Binder design review: a RelE/ParE family toxin from Hyphobacterium

A phenylalanine just after the amino terminus marks one end of the site on this target, a type II toxin-antitoxin system RelE/ParE family toxin from Hyphobacterium. Beyond it lies a helical surface of isoleucines and alanines, edged with charged residues.

Target sequence: MPRFRLSREAASDIEAIAHYTVEQWGDAQAIAYIDGLRATCEQIANHPELGVLIDGFEGKVRRFRSGHHVLHYRVRDGVMEIIAFRHKRSRKA

Starting minibinder, 94 residues: NDDDDAEEEALAARLRAEIRRLIREFRRIAREGDSPEIRRRAREYADAVEEKFRDLLRAGIEVPVPWLRVFLRLVALLARTLERFIRRVRRRRR

Modelled complex:
Amino acid sequence: MPRFRLSREAASDIEAIAHYTVEQWGDAQAIAYIDGLRATCEQIANHPELGVLIDGFEGKVRRFRSGHHVLHYRVRDGVMEIIAFRHKRSRKA
Amino acid sequence: NDDDDAEEEALAARLRAEIRRLIREFRRIAREGDSPEIRRRAREYADAVEEKFRDLLRAGIEVPVPWLRVFLRLVALLARTLERFIRRVRRRRR
């Protein structure tokens, strides 16, 4: 089993990020960037406390920056789940 | 549950096999391409993809299926980019 899981939203985010990075930087750089996001997911799966707690006691959602994106994640039933990947400059509203 | 895990494992194996197939195709073009530019570009792609593919599998833990899907999609796009490059080089060398 993987050390972490992706929510449906996070899986969709990775696909969108891949598409965007191909358009901006080309295929080879997109591969490297996406693999960098995976490596960060491994890092925080090993050390979930590295992210900043943002929802307090109820959500226990943390965020951690990787390159141009911020990972939102939580630990649920002993398993780390990536909730979303947000662009660092997203206002998303 | 154990059945969902087995299905996910089988899907991951199929995705990895497809990635390996594309890497082998890059290696074939790197050896057999019509011109030095084609062979060099294919080698660059093969080297980069193999390096990242090994990183995907390095830890002895399985990579989530969505990552393998995205990786395969990116490698497939790279293959299409190589195909366009080959067509462009062939036109110029006529």
């Amino acid at each position: 089993m993987p050390r972490f899981r992706l929510s449906r939203e996070a899986a969709s985010d990775i696909e969108a990020i891949a598409h965007y990075t191909v358009e901006q930087w080309g295929d080879a750089q997109a591969i490297a960037y996406i693999d960098g996001l995976r490596a960060t997911c491994e890092q925080i799966a090993n050390h979930p406390e590295l992210g900043v707690l943002i929802d307090g006691f109820e959500g226990k959602v943390r965020r951690f920056r990787s390159g141009h994106h911020v990972l939102h994640y939580r630990v649920r039933d002993g398993v780390m789940e990536i909730i979303a990947f947000r662009h660092k400059r997203s206002r998303k509203a | 549950n154990d059945d969902d895990d087995a299905e996910e494992e089988a899907l991951a194996a199929r995705l990895r096999a497809e990635i390996r197939r594309l890497i082998r195709e890059f290696r074939r073009i790197a050896r057999e391409g019509d011109s030095p530019e084609i062979r060099r570009r294919a080698r660059e792609y093969a080297d980069a993809v193999e390096e990242k593919f090994r990183d995907l599998l390095r830890a002895g833990i399985e990579v989530p299926v969505p990552w393998l899907r995205v990786f395969l999609r990116l490698v497939a796009l790279l293959a299409r980019t190589l195909e366009r490059f080959i067509r462009r080089v062939r036109r110029r060398r006529r």

All structures and effects described here were computed from models of the binding interface, and none was measured. The binder met the target through its second helix, its third helix and the loop between them. Each mutant was made from, and compared with, the best design up to that point, called the working design.

Mutant 1. The change was leucine 74 to tyrosine, in the binder's third helix, where the leucine lay against the target's Ala18, Ala30, Ile31 and Ile34. The binder bearing it was predicted to stick far worse than the working design. No reliable pose emerged. A long ring with a polar tip probably fitted badly among these small and aliphatic side chains.

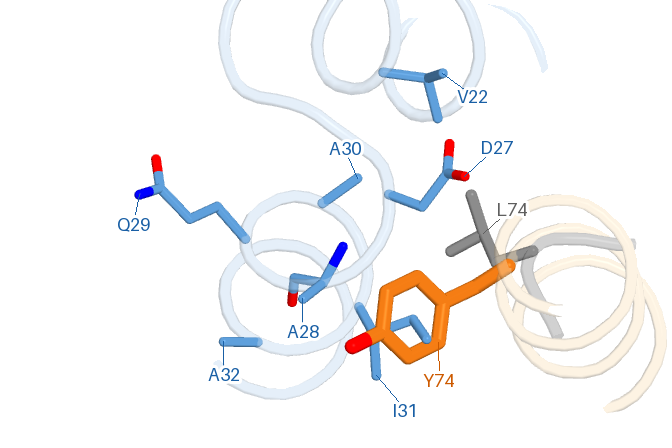
Leucine 74 to tyrosine, laid onto the earlier pose near the target's Val22, Ala30 and Ile31, with the old side chain gray, the new one orange and target residues blue. Throughout, dashed lines are the polar contacts of just the one model drawn; only those that persist from model to model count as bonds in the text.

Mutant 2. Leucine 74 to isoleucine was paired with threonine 81 to valine, farther along the same helix. The leucine filled the nonpolar patch, and the threonine hydrogen-bonded to the target's Asp27. Set against the working design, this mutant was a weaker predicted binder. Its placement was uncertain. Valine has no hydroxyl to offer and isoleucine branches closer to the backbone, so either change could have been responsible.

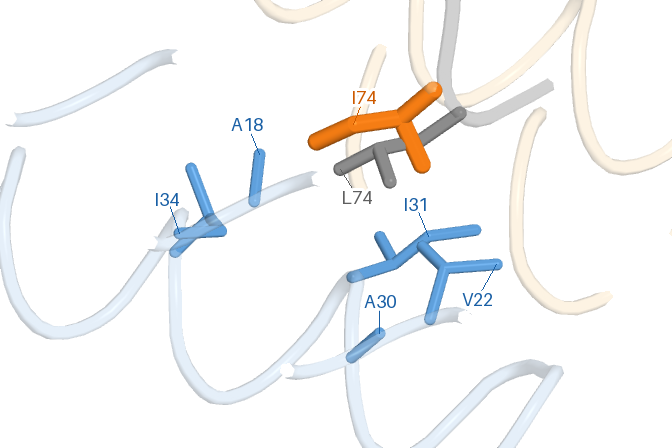
Leucine 74 to isoleucine, with the target's Ala18, Ala30, Ile31 and Ile34.

Mutant 3. Leucine 74 to tryptophan put the largest side chain at the binder's contact with target Ala18, Ala30, Ile31 and Ile34. In the prediction, it bound far less strongly than the working design. Again there was no trustworthy pose. Together with the tyrosine result, this suggested that the patch had little room for rings.

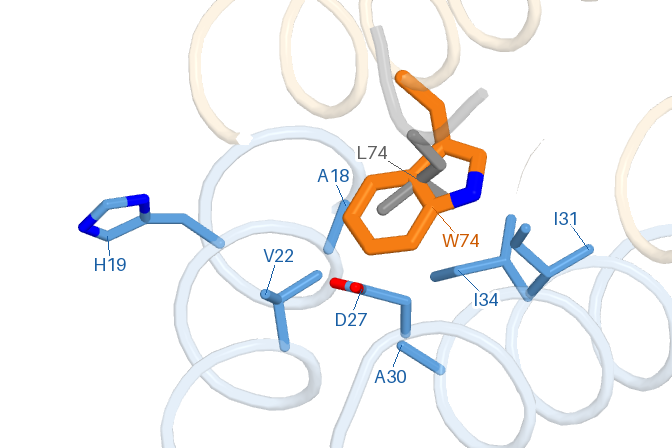
Leucine 74 to tryptophan, with the target's Ala18, Val22, Ile31 and Ile34.

Mutant 4. Glutamate 62 to tryptophan altered a binder loop residue that rested on the target's Pro2. This binder was expected to stick about as well as the working design, which was retained. The tryptophan lay against target Arg3 instead, apparently trading one peripheral contact for another.

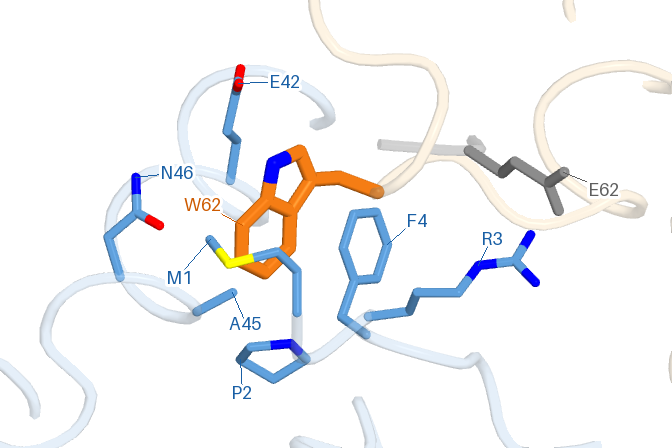
Glutamate 62 to tryptophan, with the old binder laid onto the new pose beside the target's Pro2 and Arg3.

Mutant 5. Proline 64 to tyrosine came with tryptophan 67 to valine. The loop proline touched the target's Pro2 and Phe4, while the tryptophan, early in the third helix, reached target Phe4, Leu6, Ile14, Ile34, Leu37 and Arg38. The mutant was computed to be a far weaker binder than the working design. It could not be placed with confidence. Lost loop rigidity, lost nonpolar bulk or both might have been the cause.

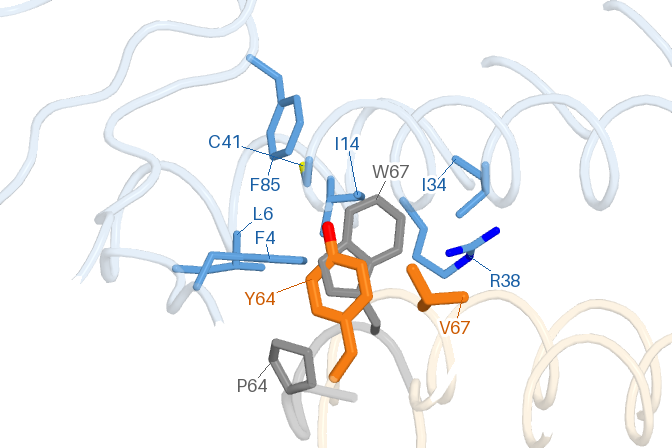
Tryptophan 67 to valine and proline 64 to tyrosine, with the target's Phe4, Leu6, Ile34 and Arg38.

Mutant 6. Leucine 77 to methionine changed the third-helix residue that leaned on the target's Val22. Predicted binding was about as strong as that of the working design, and the change was not kept. Methionine made the same contact, as might be expected of a similarly sized nonpolar side chain.

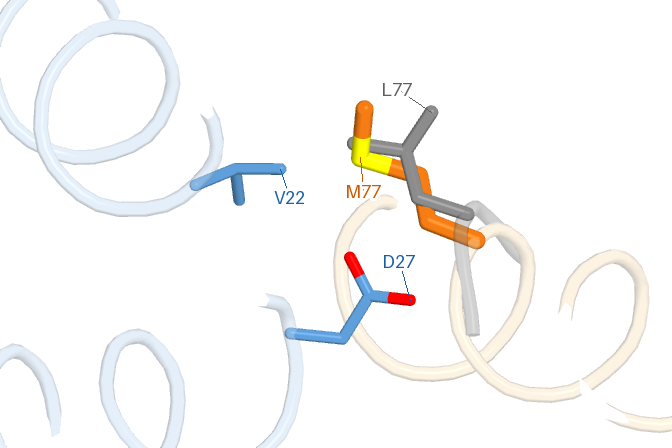
Leucine 77 to methionine, with the target's Val22 and Asp27.

Mutant 7. Leucine 56 to valine, in the second helix, was combined with glutamate 62 to proline in the loop. The old residues touched the target's Arg38 and Pro2, respectively. The binder bearing both was modelled as sticking about as well as the working design, so the pair was set aside. Valine still met Arg38, and proline covered target Met1 as well as Pro2, with no evident net benefit.

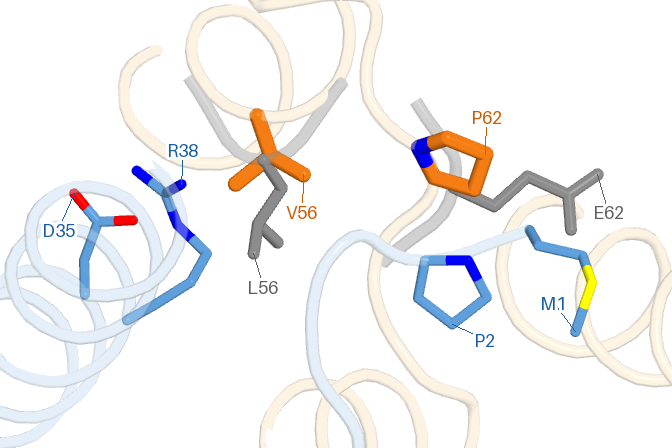
Glutamate 62 to proline and leucine 56 to valine, with the target's Met1, Pro2 and Arg38.

Mutant 8. Glutamate 62 to proline was made alone, at the loop's contact with target Pro2. This mutant was a stronger predicted binder and became the working design. The proline lay against the target's Met1 and Pro2. Elsewhere, binder Phe53 replaced Phe71 against target Ile31, and binder Asp55 no longer sat close to the like-charged target Asp35. A stiffer loop may have seated the helices better, though the contacts did not explain why mutant 7 had missed this gain.

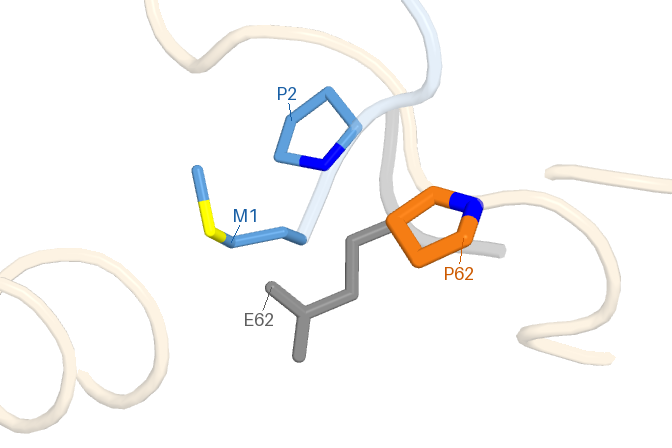
Glutamate 62 to proline, with the target's Met1 and Pro2.

Mutant 9. Leucine 74 to alanine trimmed the binder side chain facing target Ala18, Ala30, Ile31 and Ile34. The mutant was computed to bind far less strongly than the working design. No dependable pose was found. Alanine presumably left a gap, and since larger residues had also fared badly, the patch seemed to call for leucine's size and shape.

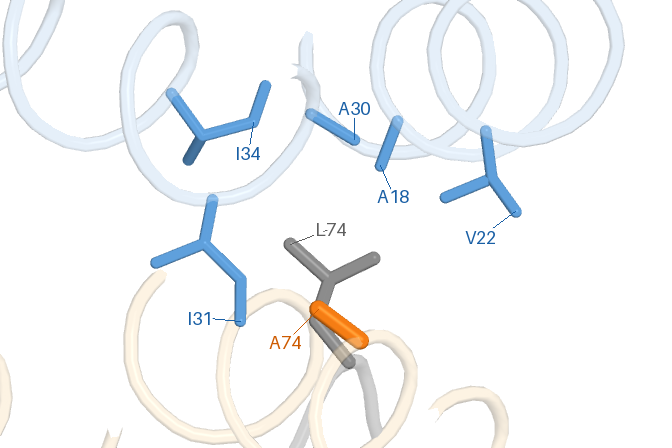
Leucine 74 to alanine, with the target's Ala18, Ala30, Ile31 and Ile34.

Mutant 10. Valine 63 to tyrosine enlarged a loop residue that touched the target's Arg38. The binder carrying it was predicted to stick far worse than the working design. The tyrosine lay on target Arg5 instead. Binder Ile61 and Leu77 picked up target Phe4 and Asp27, respectively, but binder Pro62 left target Met1 and Pro2, and binder Phe53 left target Ile31. The ring probably pushed the loop out of its seat.

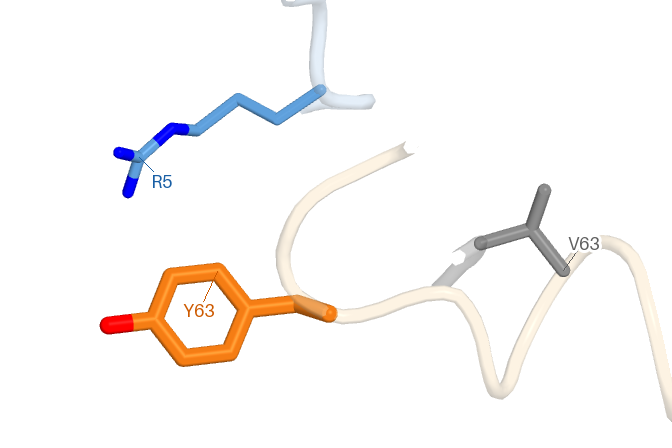
Valine 63 to tyrosine, with the old binder laid onto the new pose beside the target's Arg5.

Mutant 11. Lysine 52 to glutamine accompanied proline 64 to glutamate. The lysine, in the second helix, lay across the target's Ile31, Ala32 and Asp35, and the proline now covered target Pro2, Phe4 and Leu6. Against the working design, this was a far weaker binder in the model. Glutamine kept only Ala32, and glutamate merely grazed Pro2 and Phe4. Binder Pro62 lost its contacts, and binder Trp67 lost Phe4. A charge on this nonpolar stretch may have loosened the loop, but the two changes were not separated.

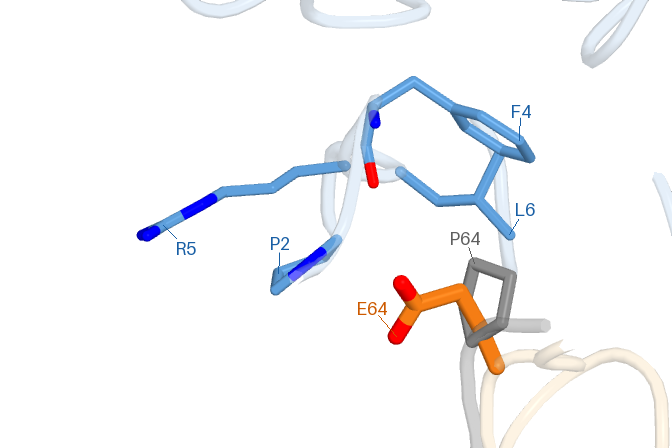
Proline 64 to glutamate, with the target's Pro2, Phe4 and Leu6.

Mutant 12. Proline 64 to alanine was the sole change, at the loop's contact with target Pro2, Phe4 and Leu6. Predicted binding fell far below that of the working design. The pose was unresolved. Even a small nonpolar substitute did not serve, suggesting that the proline ring supplied both a close fit and a backbone constraint.

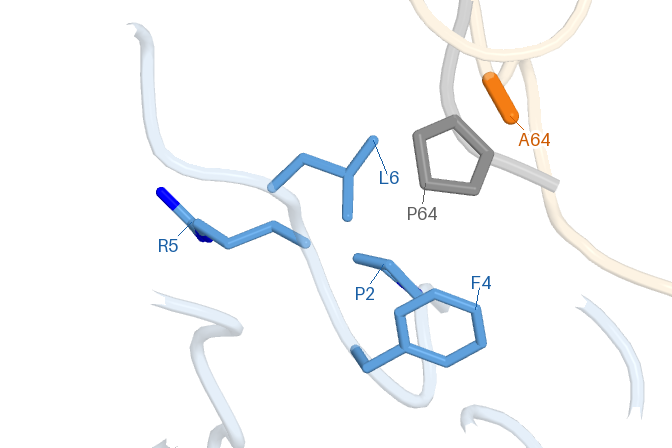
Proline 64 to alanine, with the target's Pro2, Phe4 and Leu6.

Mutant 13. Arginine 73 to phenylalanine was paired with leucine 77 to histidine, both in the third helix. The arginine had begun in a salt bridge with target Glu15 but by now only brushed it, and the leucine rested on target Val22. This binder was expected to stick better, and it became the working design. Phenylalanine settled on the target's Ala18 and His19, while histidine kept Val22 and hydrogen-bonded to target Asp27. Binder Lys52 formed a salt bridge with target Asp35, although it and binder Phe53 left target Ile31, and binder Pro62 left target Met1. The added packing and hydrogen bond plausibly outweighed those losses, but neither change could be credited alone.

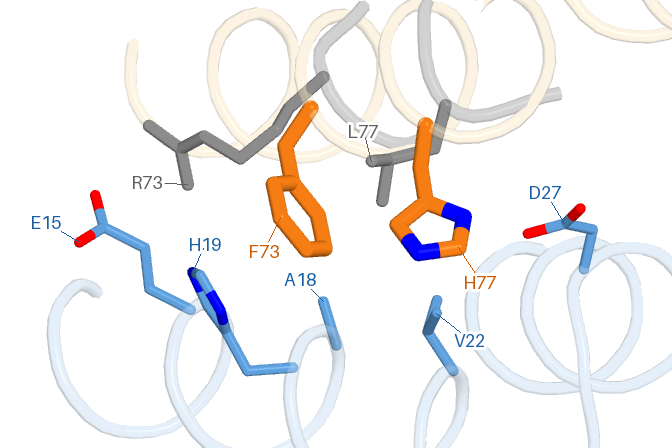
Arginine 73 to phenylalanine and leucine 77 to histidine, with the target's Ala18, His19, Val22 and Asp27.

Mutant 14. The changes were leucine 56 to glutamate, isoleucine 61 to methionine and valine 70 to serine. The leucine touched target Arg38, the loop isoleucine target Arg3, and the third-helix valine target Ile14 and Glu15. The mutant was a far weaker predicted binder than the working design. Glutamate formed a salt bridge with Arg38 but also approached the target's negative Asp35. Methionine found no lasting partner, and serine only skimmed target Ile14, Glu15 and Ala18. Repulsion and lost nonpolar cover may both have contributed, despite contacts regained by binder Lys52 and Pro62.

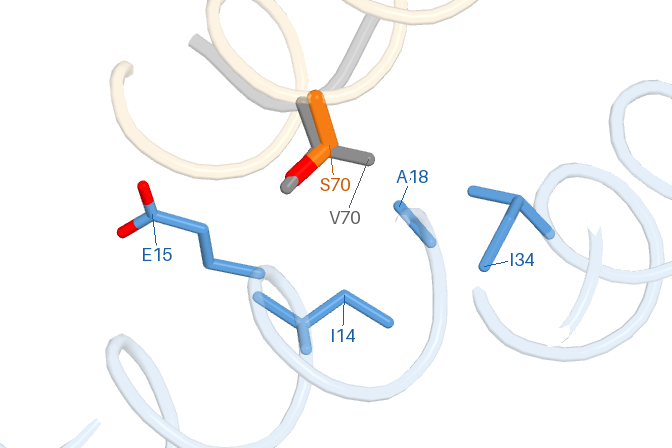
Valine 70 to serine, with the target's Ile14, Glu15 and Ala18.

Mutant 15. Lysine 52 to histidine replaced the binder's salt-bridge partner for target Asp35. It was computed to bind about as strongly as the working design and was not adopted. Histidine hydrogen-bonded to Asp35 and also lay against target Ile31 and Ala32, while binder Leu74 regained target Ala30. The broader contact seemed to balance the lost charge pair.

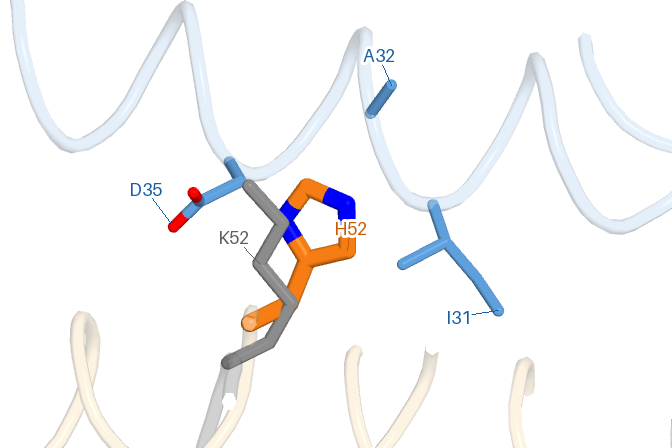
Lysine 52 to histidine, with the target's Ile31, Ala32 and Asp35.

Mutant 16. Leucine 56 to glutamine, leucine 74 to lysine and leucine 78 to phenylalanine were made together. In that order, the leucines touched the target's Arg38, its Ile31 and Ile34, and its Asp27. The resulting binder was predicted to stick far worse than the working design. It took a different pose, with the lysine salt-bridged to target Asp35 but close to the positive Arg38. Glutamine scarcely reached Arg38, and phenylalanine held no consistent contact. A charge at position 74 was a likely cause, though it was not tested alone.

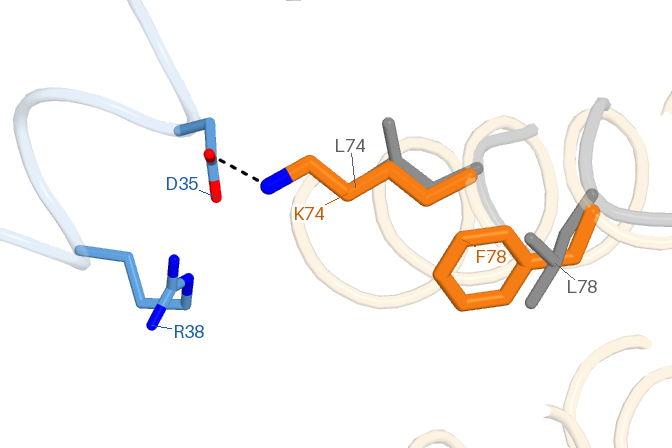
Leucine 74 to lysine and leucine 78 to phenylalanine, with the old binder laid onto the new pose near the target's Asp35 and Arg38.

Mutant 17. Leucine 56 to valine was made on its own, shortening the second-helix residue against target Arg38. The mutant was a stronger binder in the model and became the working design. Valine kept that contact. Binder Lys52 gave up its salt bridge with target Asp35 and returned to target Ile31, as did binder Phe53, and binder Phe71 reached target Ile34. The smaller side chain may have let the helices settle closer. It had brought no such benefit in mutant 7, so its value appeared to depend on the other changes present.

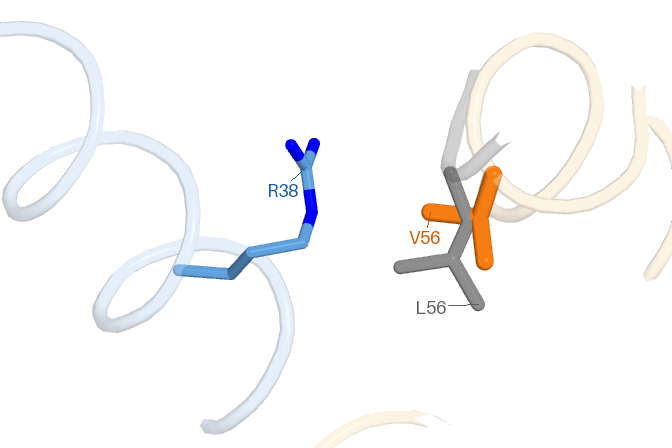
Leucine 56 to valine, with the target's Arg38.

Mutant 18. Alanine 48 to leucine, lysine 52 to histidine and tryptophan 67 to leucine were combined. The second-helix alanine had no regular target contact, the lysine touched target Ile31, and the tryptophan spanned target Phe4, Leu6, Ile14, Ile34, Leu37, Arg38 and Phe85. The mutant was predicted to bind more strongly than the working design and replaced it. Binder Leu48 reached the target's Ala28 and Ile31. Binder His52 covered target Ile31, Ala32 and Asp35, hydrogen-bonding to the last, while binder Leu67 kept only Phe4 and Arg38. Fuller cover around Ile31 may have driven the gain, but the individual shares were unknown. The tryptophan, for all its reach, was replaceable in this setting.

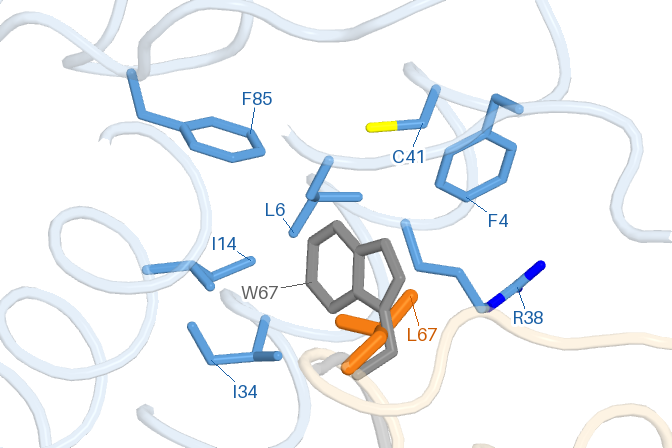
Tryptophan 67 to leucine, with the target's Phe4, Leu6, Ile34 and Arg38.

Mutant 18 was the best design overall, with a confidently modelled interface and far stronger predicted binding than the start. It carried Leu48, His52, Val56, Pro62, Leu67, Phe73 and His77 as new residues.

Final sequence: NDDDDAEEEALAARLRAEIRRLIREFRRIAREGDSPEIRRRAREYADLVEEHFRDVLRAGIPVPVPLLRVFLFLVAHLARTLERFIRRVRRRRR

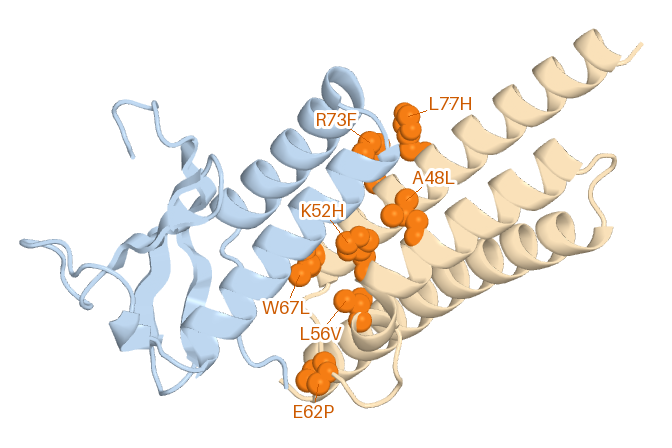
The final complex, with the target pale blue, the binder pale orange and side chains that differ from the start shown as orange spheres.

The predictions favored a close nonpolar fit at two binder positions above all: leucine at 74 against the target's Ile31 and Ile34, and proline at 64 against its Pro2, Phe4 and Leu6. Proline at 62 helped along the target's amino terminus, and valine was preferred to tyrosine at 63 and, in the later design, to leucine at 56.

With less certainty, because the changes came in groups, the models favored leucine at binder position 48 near target Ile31, phenylalanine at 73 over target Ala18 and His19, and valine at 70 against target Ile14. Leucine sufficed at 67. The target's aspartates were well met by hydrogen-bond donors, with binder His52 at Asp35 and binder His77 and Thr81 at Asp27.

The predictions weighed against rings or alanine at binder position 74, any tested replacement of Pro64, and added bulk at 63. They also discouraged new charges near the target's Asp35 and Arg38, where a salt bridge to one came with a like charge near the other.